# Shaping an antibody against Tim50

Our target is Tim50, a mitochondrial import translocase subunit from Dictyostelium discoideum: PGGKKYTLVIDIDALTEITKTSKYPTLYKRAGLDFFLDHLRKDYEIYLYFNGNIPQNKYEQLQFKIDTNGKYFTGLLYPETGIKERNQFSKKIEMLDRDPSKVIFIDAASPYDHPNVINIGKFKSNSKDKLLIELLPVLESF

We start from these antibody heavy-chain and light-chain variable domains: VH: EVQLVESGGGLVQPGGSLRLSCAASGFTFSSYSMNWVRQAPGKGLEWVSYISSSGSYIYYADSVKGRFTISRDNAKNSLSLQMNSLRDEDTAVYYCARETVEYDSYGMDVWGQGTTVTVSS VL: DIQMTQSPSSVSASVGDRVTITCRASQGIYSWLAWYQQKPGKAPKFLIYAASSLQSGVPSRFSGSGSGTDFTLTISSLQPEDFATYYCQQANSFPYTFGGGTKVEIK

Predicted starting complex, target first:
Amino acid sequence: PGGKKYTLVIDIDALTEITKTSKYPTLYKRAGLDFFLDHLRKDYEIYLYFNGNIPQNKYEQLQFKIDTNGKYFTGLLYPETGIKERNQFSKKIEMLDRDPSKVIFIDAASPYDHPNVINIGKFKSNSKDKLLIELLPVLESF
Amino acid sequence: EVQLVESGGGLVQPGGSLRLSCAASGFTFSSYSMNWVRQAPGKGLEWVSYISSSGSYIYYADSVKGRFTISRDNAKNSLSLQMNSLRDEDTAVYYCARETVEYDSYGMDVWGQGTTVTVSS
Amino acid sequence: DIQMTQSPSSVSASVGDRVTITCRASQGIYSWLAWYQQKPGKAPKFLIYAASSLQSGVPSRFSGSGSGTDFTLTISSLQPEDFATYYCQQANSFPYTFGGGTKVEIK
């Protein structure tokens, strides 16, 4: 139903970090984020996944900070509060009405109960890693 | 000065309709998410509805879902609540409340004085 | 939905007393809890956000603590202007939910 071969679900913690510095929290983007998303949106439906660590009233603000022109994300996903993220992730993938074997989850934390999980670690804003760029050939080979 | 002023409350029969308005001034309205919160006589606070700054995300309490419609007009700095199929239990003071924009400040930082809706049986 | 259970429903106290109000969430909400003060006939006043951070202009005798499911609001030395009803509210997920309120009264 998305017209594209694969669906990508990306944990926001794999893409950004929000740090508190005194009074004003700052959102930092992982290196290569915009290039990564712009290239993948051509062949992927991309969903931004909010883990339970971010209150729901901040989702639109964070989505706009990452995707100001609304070009990257097909939609948002988030777990129901009070249910383990593992179970919530599987239920949210099922609600997408997609073949689970064609849904790839890019995860920042412990593996979820899902067959296609790629863990690249939680982004820390003091990191200079290029993991998003290094992941592109893998995702483009599908 | 940051202000929110509600209007449109009144007496209405069960099954009737009312439209509440909230006029915003003293801040950039289009940058803030907004809420309606109500309080029945002698009772506590009950959240009613939320609308994001752009209007793209809207949520309702189950008790009003399907009967109330929140909307905003960012050009006119106004928030609205269309209330249909009103019931006795909808009798309350209705507050318009501004959501904070600070990442680590979660809640409603500016409230209007409220407008009273009375649904008489 | 996340239920917020607030206790006690009322407390009688004297000026100078230490008052503690508790709020329990039915599910984990991290630190995404706000406290409000409401006086009769008035709109609620934003008091504490993120469980423990004081809103600008709030006296330092107010403090909040807790995370996960158990939260407290403490008034270290009650003043005459503090007689009011206090509400907690989870701000983690929709629908937003409030506690039932705690009325702080003159003993």

Let's look at the site. A target helix runs from Gln56 to Phe64, mixing polar, charged and hydrophobic side chains. Nearby are loops around Lys23, Pro55 and Thr81. Numbering is sequential along each chain. Every structure and outcome here is computed, not measured.

Each trial mutates the best design so far, which we call the parent sequence.

## Trial 1: Light-chain 30 and 50

We begin with light-chain Tyr30Ser and Ala50Asp. The starting antibody has no reliable placement on the target, so we cannot say what either residue touches.

Set against the parent sequence, this variant is predicted to be an equally poor binder. Its placement is still uncertain, and we keep neither mutation.

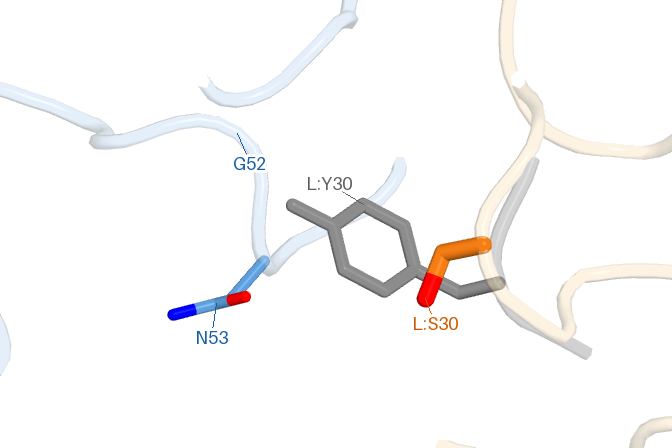
Light-chain Tyr30Ser, with the old side chain in gray, the new in orange, and target Gly52 and Asn53 in blue. Here and below, any dashes link polar atoms that lie close in one sampled model; a bond that most other predictions lack is treated as absent in the text.

## Trial 2: Heavy-chain 33, light-chain 30

Next, light-chain Tyr30Ser comes with heavy-chain Ser33Asn, again with no dependable contacts to start from.

The predicted effect on binding is neutral, and there is still no trustworthy interface to interpret. Even so, this variant becomes the parent sequence.

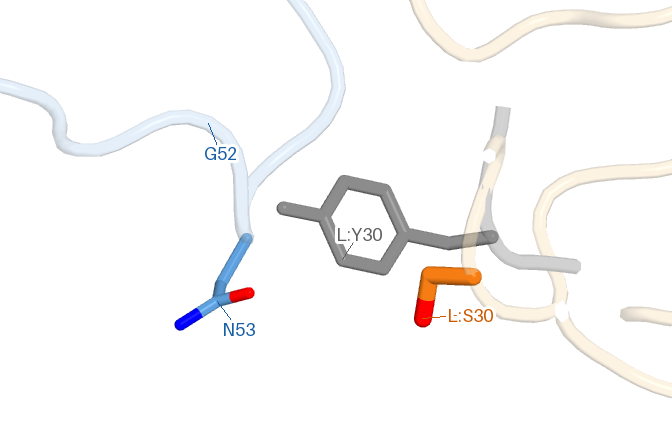
Light-chain Tyr30Ser, with target Gly52 and Asn53.

## Trial 3: Heavy-chain 53, light-chain 93

Now two serines, their contacts unknown, grow larger: heavy-chain Ser53Tyr and light-chain Ser93Arg.

This variant is predicted to bind far more tightly than the parent sequence, and both mutations stay. The antibody now takes a definite position, with heavy-chain Tyr53 against target Glu60 and light-chain Arg93 grazing target Gln56. Longer side chains may help both chains reach the helix, though we cannot divide the credit.

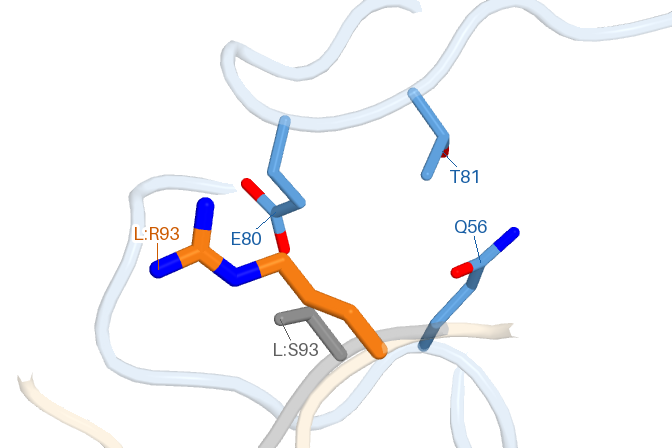
Light-chain Ser93Arg, with target Gln56, Glu80 and Thr81.

## Trial 4: Heavy-chain 53, 100 and 103, light-chain 92

Here we have heavy-chain Tyr53Trp, Thr100Tyr and Tyr103Asp, plus light-chain Asn92Lys. On the target, the old residues respectively rest on Glu60, brush Lys58, cover a patch including Ile18, Pro25 and Leu62, and share a backbone hydrogen bond with Gln56.

The mutant is expected to bind much like the parent sequence, which stays. Heavy-chain Asp103 leaves that patch for a salt bridge with target Lys23, while Tyr100 remains peripheral. Heavy-chain Trp53 hydrogen-bonds to target Glu60 and reaches Phe64, and light-chain Lys92 bonds to the backbone of target Gly52. These gains may offset the lost hydrophobic packing.

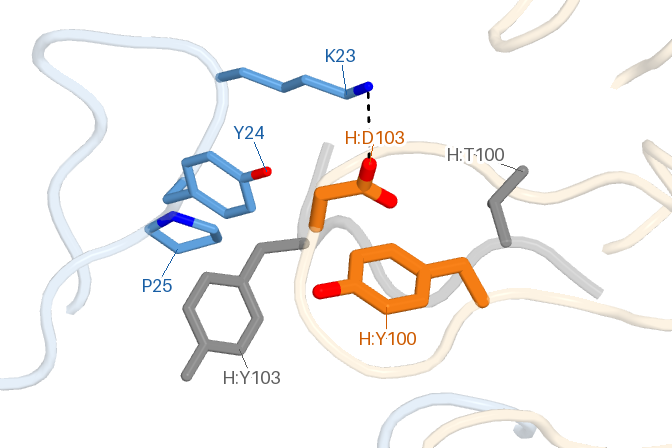
Heavy-chain Tyr103Asp and Thr100Tyr, with the old binder overlaid on the new pose beside target Lys23, Tyr24 and Pro25.

## Trial 5: Heavy-chain 53, 54 and 101, light-chain 93

Consider heavy-chain Tyr53Arg, Ser54Tyr and Val101Asn, with light-chain Arg93His. Beforehand, the tyrosine and serine engage target Glu60, the valine's backbone bonds to target Gln61, and the arginine skims target Gln56.

This variant is a weaker predicted binder than the parent sequence, so we drop it. Heavy-chain Arg53 and Tyr54 hold target Glu60 through their backbones, and light-chain His93 meets target Pro79 and Thr81. But heavy-chain Asn101 loses steady contact, and Tyr103 leaves target Leu62. A loosened third heavy-chain loop could be the cause.

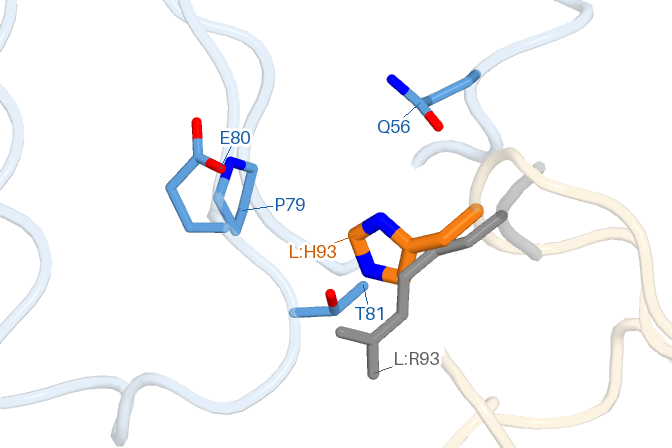
Light-chain Arg93His, with target Gln56, Pro79, Glu80 and Thr81.

## Trial 6: Heavy-chain 58 and 103, light-chain 30 and 54

The mutations are heavy-chain Ile58Thr and Tyr103Phe, with light-chain Ser30Tyr and Leu54Arg. Of the old residues, only heavy-chain Tyr103 makes steady contact, with target Ile18, Pro25, Gln61, Leu62 and Lys65.

The computed effect on binding is positive, and all four go forward. Heavy-chain Phe103 nestles against target Ile18, Pro25, Lys58 and Leu62, where a ring without a hydroxyl plausibly suits the largely nonpolar surface. The restored light-chain Tyr30 lies on target Gly52 and Asn53. Either ring could explain the gain, as the other two positions stay off the interface.

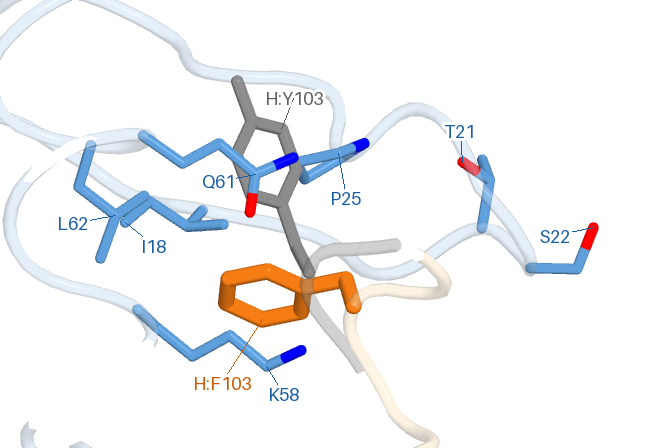
Heavy-chain Tyr103Phe among target residues including Ile18, Pro25, Lys58 and Leu62.

## Trial 7: Heavy-chain 50 and 52

What about heavy-chain Tyr50Gln and Ser52Arg? The tyrosine leans on target Asn57, and the serine hydrogen-bonds to target Glu60.

This variant is predicted to bind far less tightly than the parent sequence, and we discard it. It no longer settles reliably anywhere. Arginine sounds attractive beside a glutamate, but it may be too bulky here, and losing the aromatic ring may also matter.

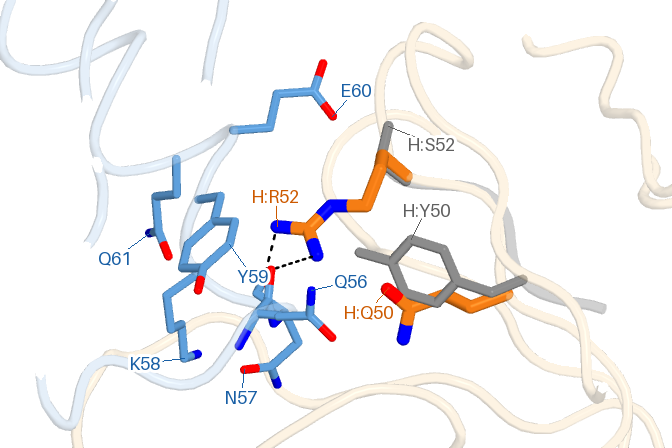
Heavy-chain Ser52Arg and Tyr50Gln, with target Gln56 through Gln61.

## Trial 8: Heavy-chain 50, 102 and 103

Now take heavy-chain Tyr50Trp, Glu102Asp and Phe103Trp. The tyrosine touches target Asn57, the glutamate contacts target Lys23 and Lys58, and the phenylalanine covers the hydrophobic patch.

We expect this mutant to bind about as avidly as the parent sequence, which we retain. Both tryptophans keep their predecessors' partners, suggesting room for larger rings. Heavy-chain Asp102 forms a salt bridge with target Lys23, perhaps offset by hydrogen bonds lost elsewhere to target Asn53 and Asn57.

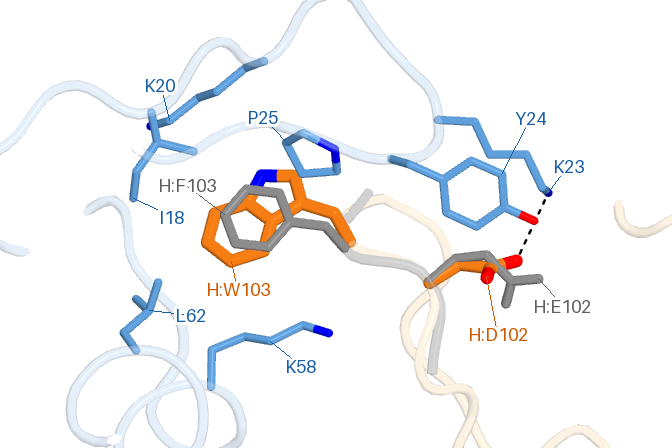
Heavy-chain Phe103Trp and Glu102Asp, with target residues including Ile18, Lys23, Pro25 and Leu62.

## Trial 9: Heavy-chain 50 and 101, light-chain 91

Heavy-chain Tyr50Trp returns, with heavy-chain Val101Ile and light-chain Ala91Tyr. The tyrosine sits on target Asn57, while the valine just reaches target Lys58 and the alanine grazes target Pro55 through Asn57.

Compared with the parent sequence, this is modelled as a roughly equivalent binder, and it is not adopted. Heavy-chain Trp50 keeps target Asn57, the backbone of heavy-chain Ile101 bonds to target Gln61, and light-chain Tyr91 presses on target Pro55. Heavy-chain Glu99, however, loses its hydrogen bond to target Asn57, which may cancel those gains.

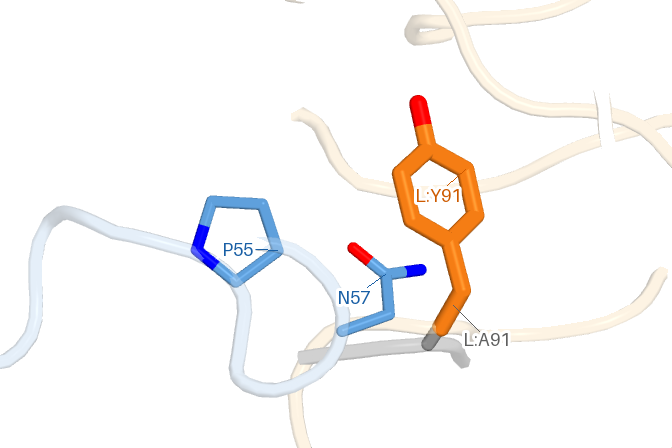
Light-chain Ala91Tyr, with target Pro55 and Asn57.

## Trial 10: Heavy-chain 102

Here is heavy-chain Glu102Asp alone. The glutamate lies against target Lys23, with its backbone bonded to target Lys58.

The predicted effect is essentially neutral, so the parent sequence stands. Aspartate keeps the backbone bond but not the packing against target Lys23. Shortening this acid apparently matters little by itself.

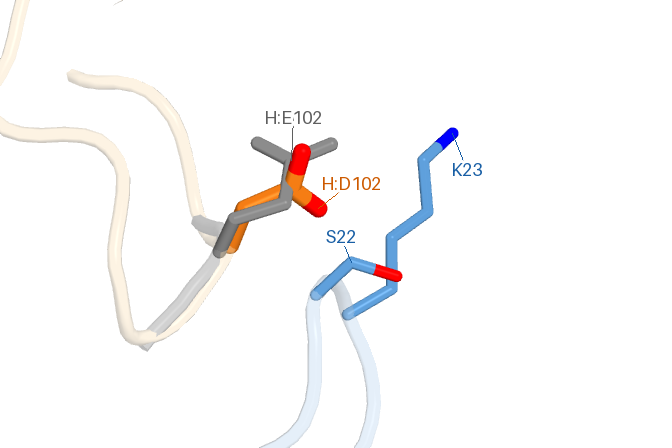
Heavy-chain Glu102Asp, with target Ser22 and Lys23.

## Trial 11: Heavy-chain 33 and 102, light-chain 91

Now heavy-chain Glu102Asp joins heavy-chain Asn33His and light-chain Ala91Tyr. The asparagine bonds to the backbone of target Asn57, the glutamate meets the two target lysines, and the alanine sits lightly by target Pro55.

The variant is expected to bind more tightly than the parent sequence, and replaces it. Heavy-chain His33 keeps the backbone bond, heavy-chain Asp102 forms a salt bridge with target Lys23, and light-chain Tyr91 rests on target Pro55. Histidine is a tempting explanation, since the other mutations appear in neutral trials, but the combination may be what counts.

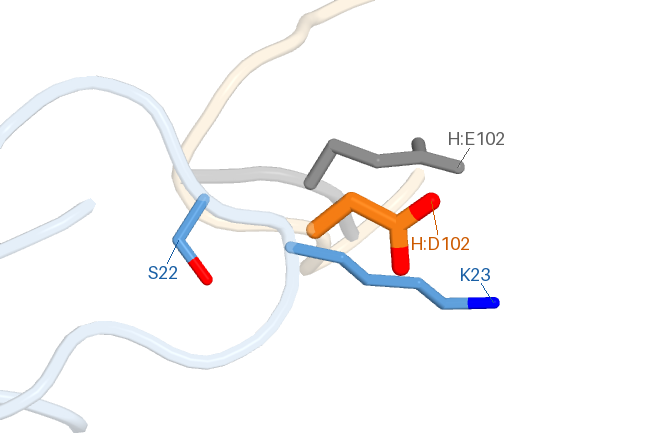
Heavy-chain Glu102Asp beside target Ser22 and Lys23.

## Trial 12: Heavy-chain 102, light-chain 91

Next come heavy-chain Asp102Glu and light-chain Tyr91Ser, changing the partners of target Lys23 and Pro55.

This mutant is predicted to bind less avidly than the parent sequence, and we leave it behind. Heavy-chain Glu102 preserves the salt bridge, while light-chain Ser91 gives up the proline and bonds through its backbone to target Asn57. Aromatic rings pack well against proline, so that loss is the likelier cause, although it isn't isolated.

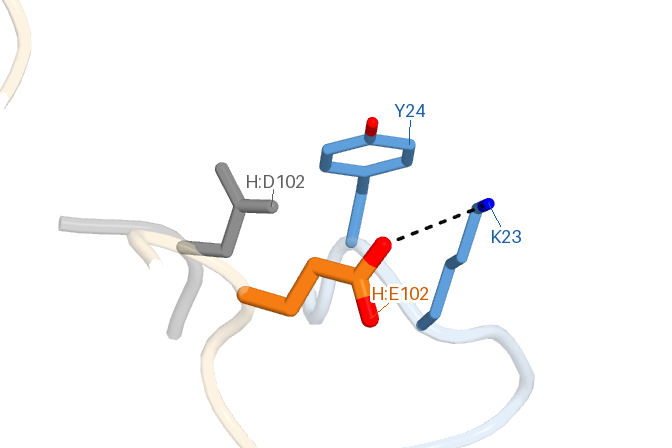
Heavy-chain Asp102Glu, with target Lys23 and Tyr24.

## Trial 13: Heavy-chain 56

Heavy-chain Ser56Asn changes a residue that only brushes target Glu60.

Set against the parent sequence, the variant is a roughly equivalent predicted binder, and we don't keep it. Asparagine hydrogen-bonds to target Glu60, but light-chain Trp32 loses its hold on target Asn53. The two changes may balance.

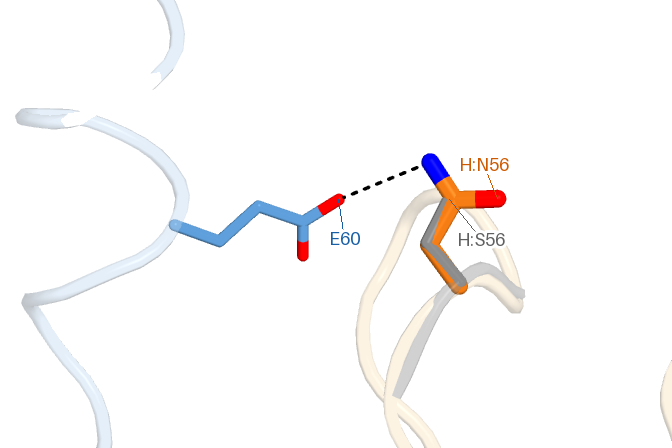
Heavy-chain Ser56Asn, with target Glu60.

## Trial 14: Heavy-chain 33, 50 and 101

Take heavy-chain His33Asn, Tyr50Trp and Val101Ile. The histidine bonds to target Asn57, which the tyrosine just grazes, and the valine's backbone bonds to target Gln61.

The computed effect on binding is negative, so the parent sequence stays. Heavy-chain Trp50 gains packing on target Asn57, but heavy-chain Asn33 and Glu99 lack their hydrogen bonds to it, and Ile101 loses the bond to target Gln61. Because the tryptophan and isoleucine appear in neutral trial 9, suspicion falls on removing the histidine, though the background differs.

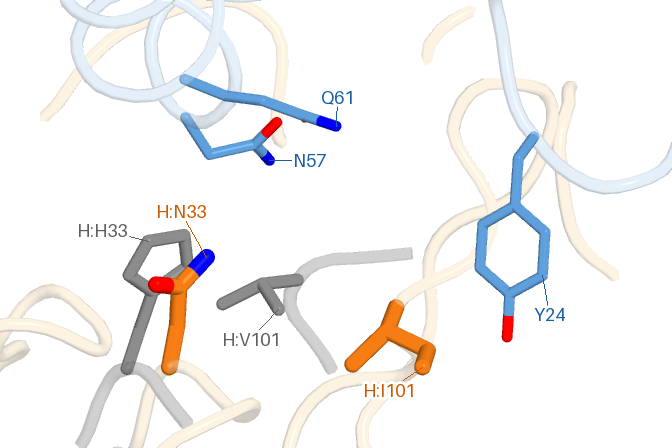
Heavy-chain Val101Ile and His33Asn, with target Tyr24, Asn57 and Gln61.

## What this target wants

Our best design overall comes from trial 11: VH: EVQLVESGGGLVQPGGSLRLSCAASGFTFSSYHMNWVRQAPGKGLEWVSYISYSGSYTYYADSVKGRFTISRDNAKNSLSLQMNSLRDEDTAVYYCARETVDFDSYGMDVWGQGTTVTVSS VL: DIQMTQSPSSVSASVGDRVTITCRASQGIYSWLAWYQQKPGKAPKFLIYAASSRQSGVPSRFSGSGSGTDFTLTISSLQPEDFATYYCQQYNRFPYTFGGGTKVEIK

It is predicted to bind far better than the start, with moderate confidence in its interface.

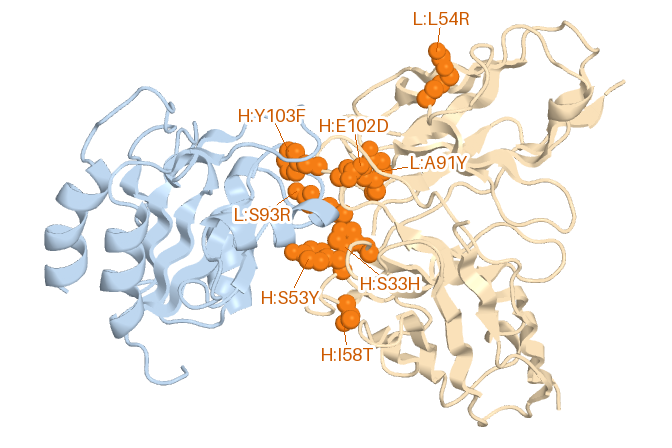
The whole final complex, with the target pale blue, the binder pale orange, and side chains that differ from the start as orange spheres.

The predictions favor hydrogen-bonding partners along the target helix. Heavy-chain His33 and Glu99 and light-chain Tyr96 hold target Asn57. Heavy-chain Ser52 and Ser54 hold target Glu60, with heavy-chain Tyr53 packed alongside. Light-chain Arg93 uses its length to reach target Ile54, Gln56, Tyr59 and Tyr78.

Around that polar center, they favor aromatic rings: heavy-chain Phe103 on the target's hydrophobic patch, and light-chain Tyr30, Trp32 and Tyr91 along target Gly52 to Pro55. Either acid at heavy-chain 102 can pair with target Lys23.

They disfavor heavy-chain Ser52Arg with Tyr50Gln most strongly. They also disfavor the combinations that remove heavy-chain His33 or light-chain Tyr91, or put asparagine at heavy-chain 101. Each warning comes from grouped mutations, so the blame on any single residue remains an inference.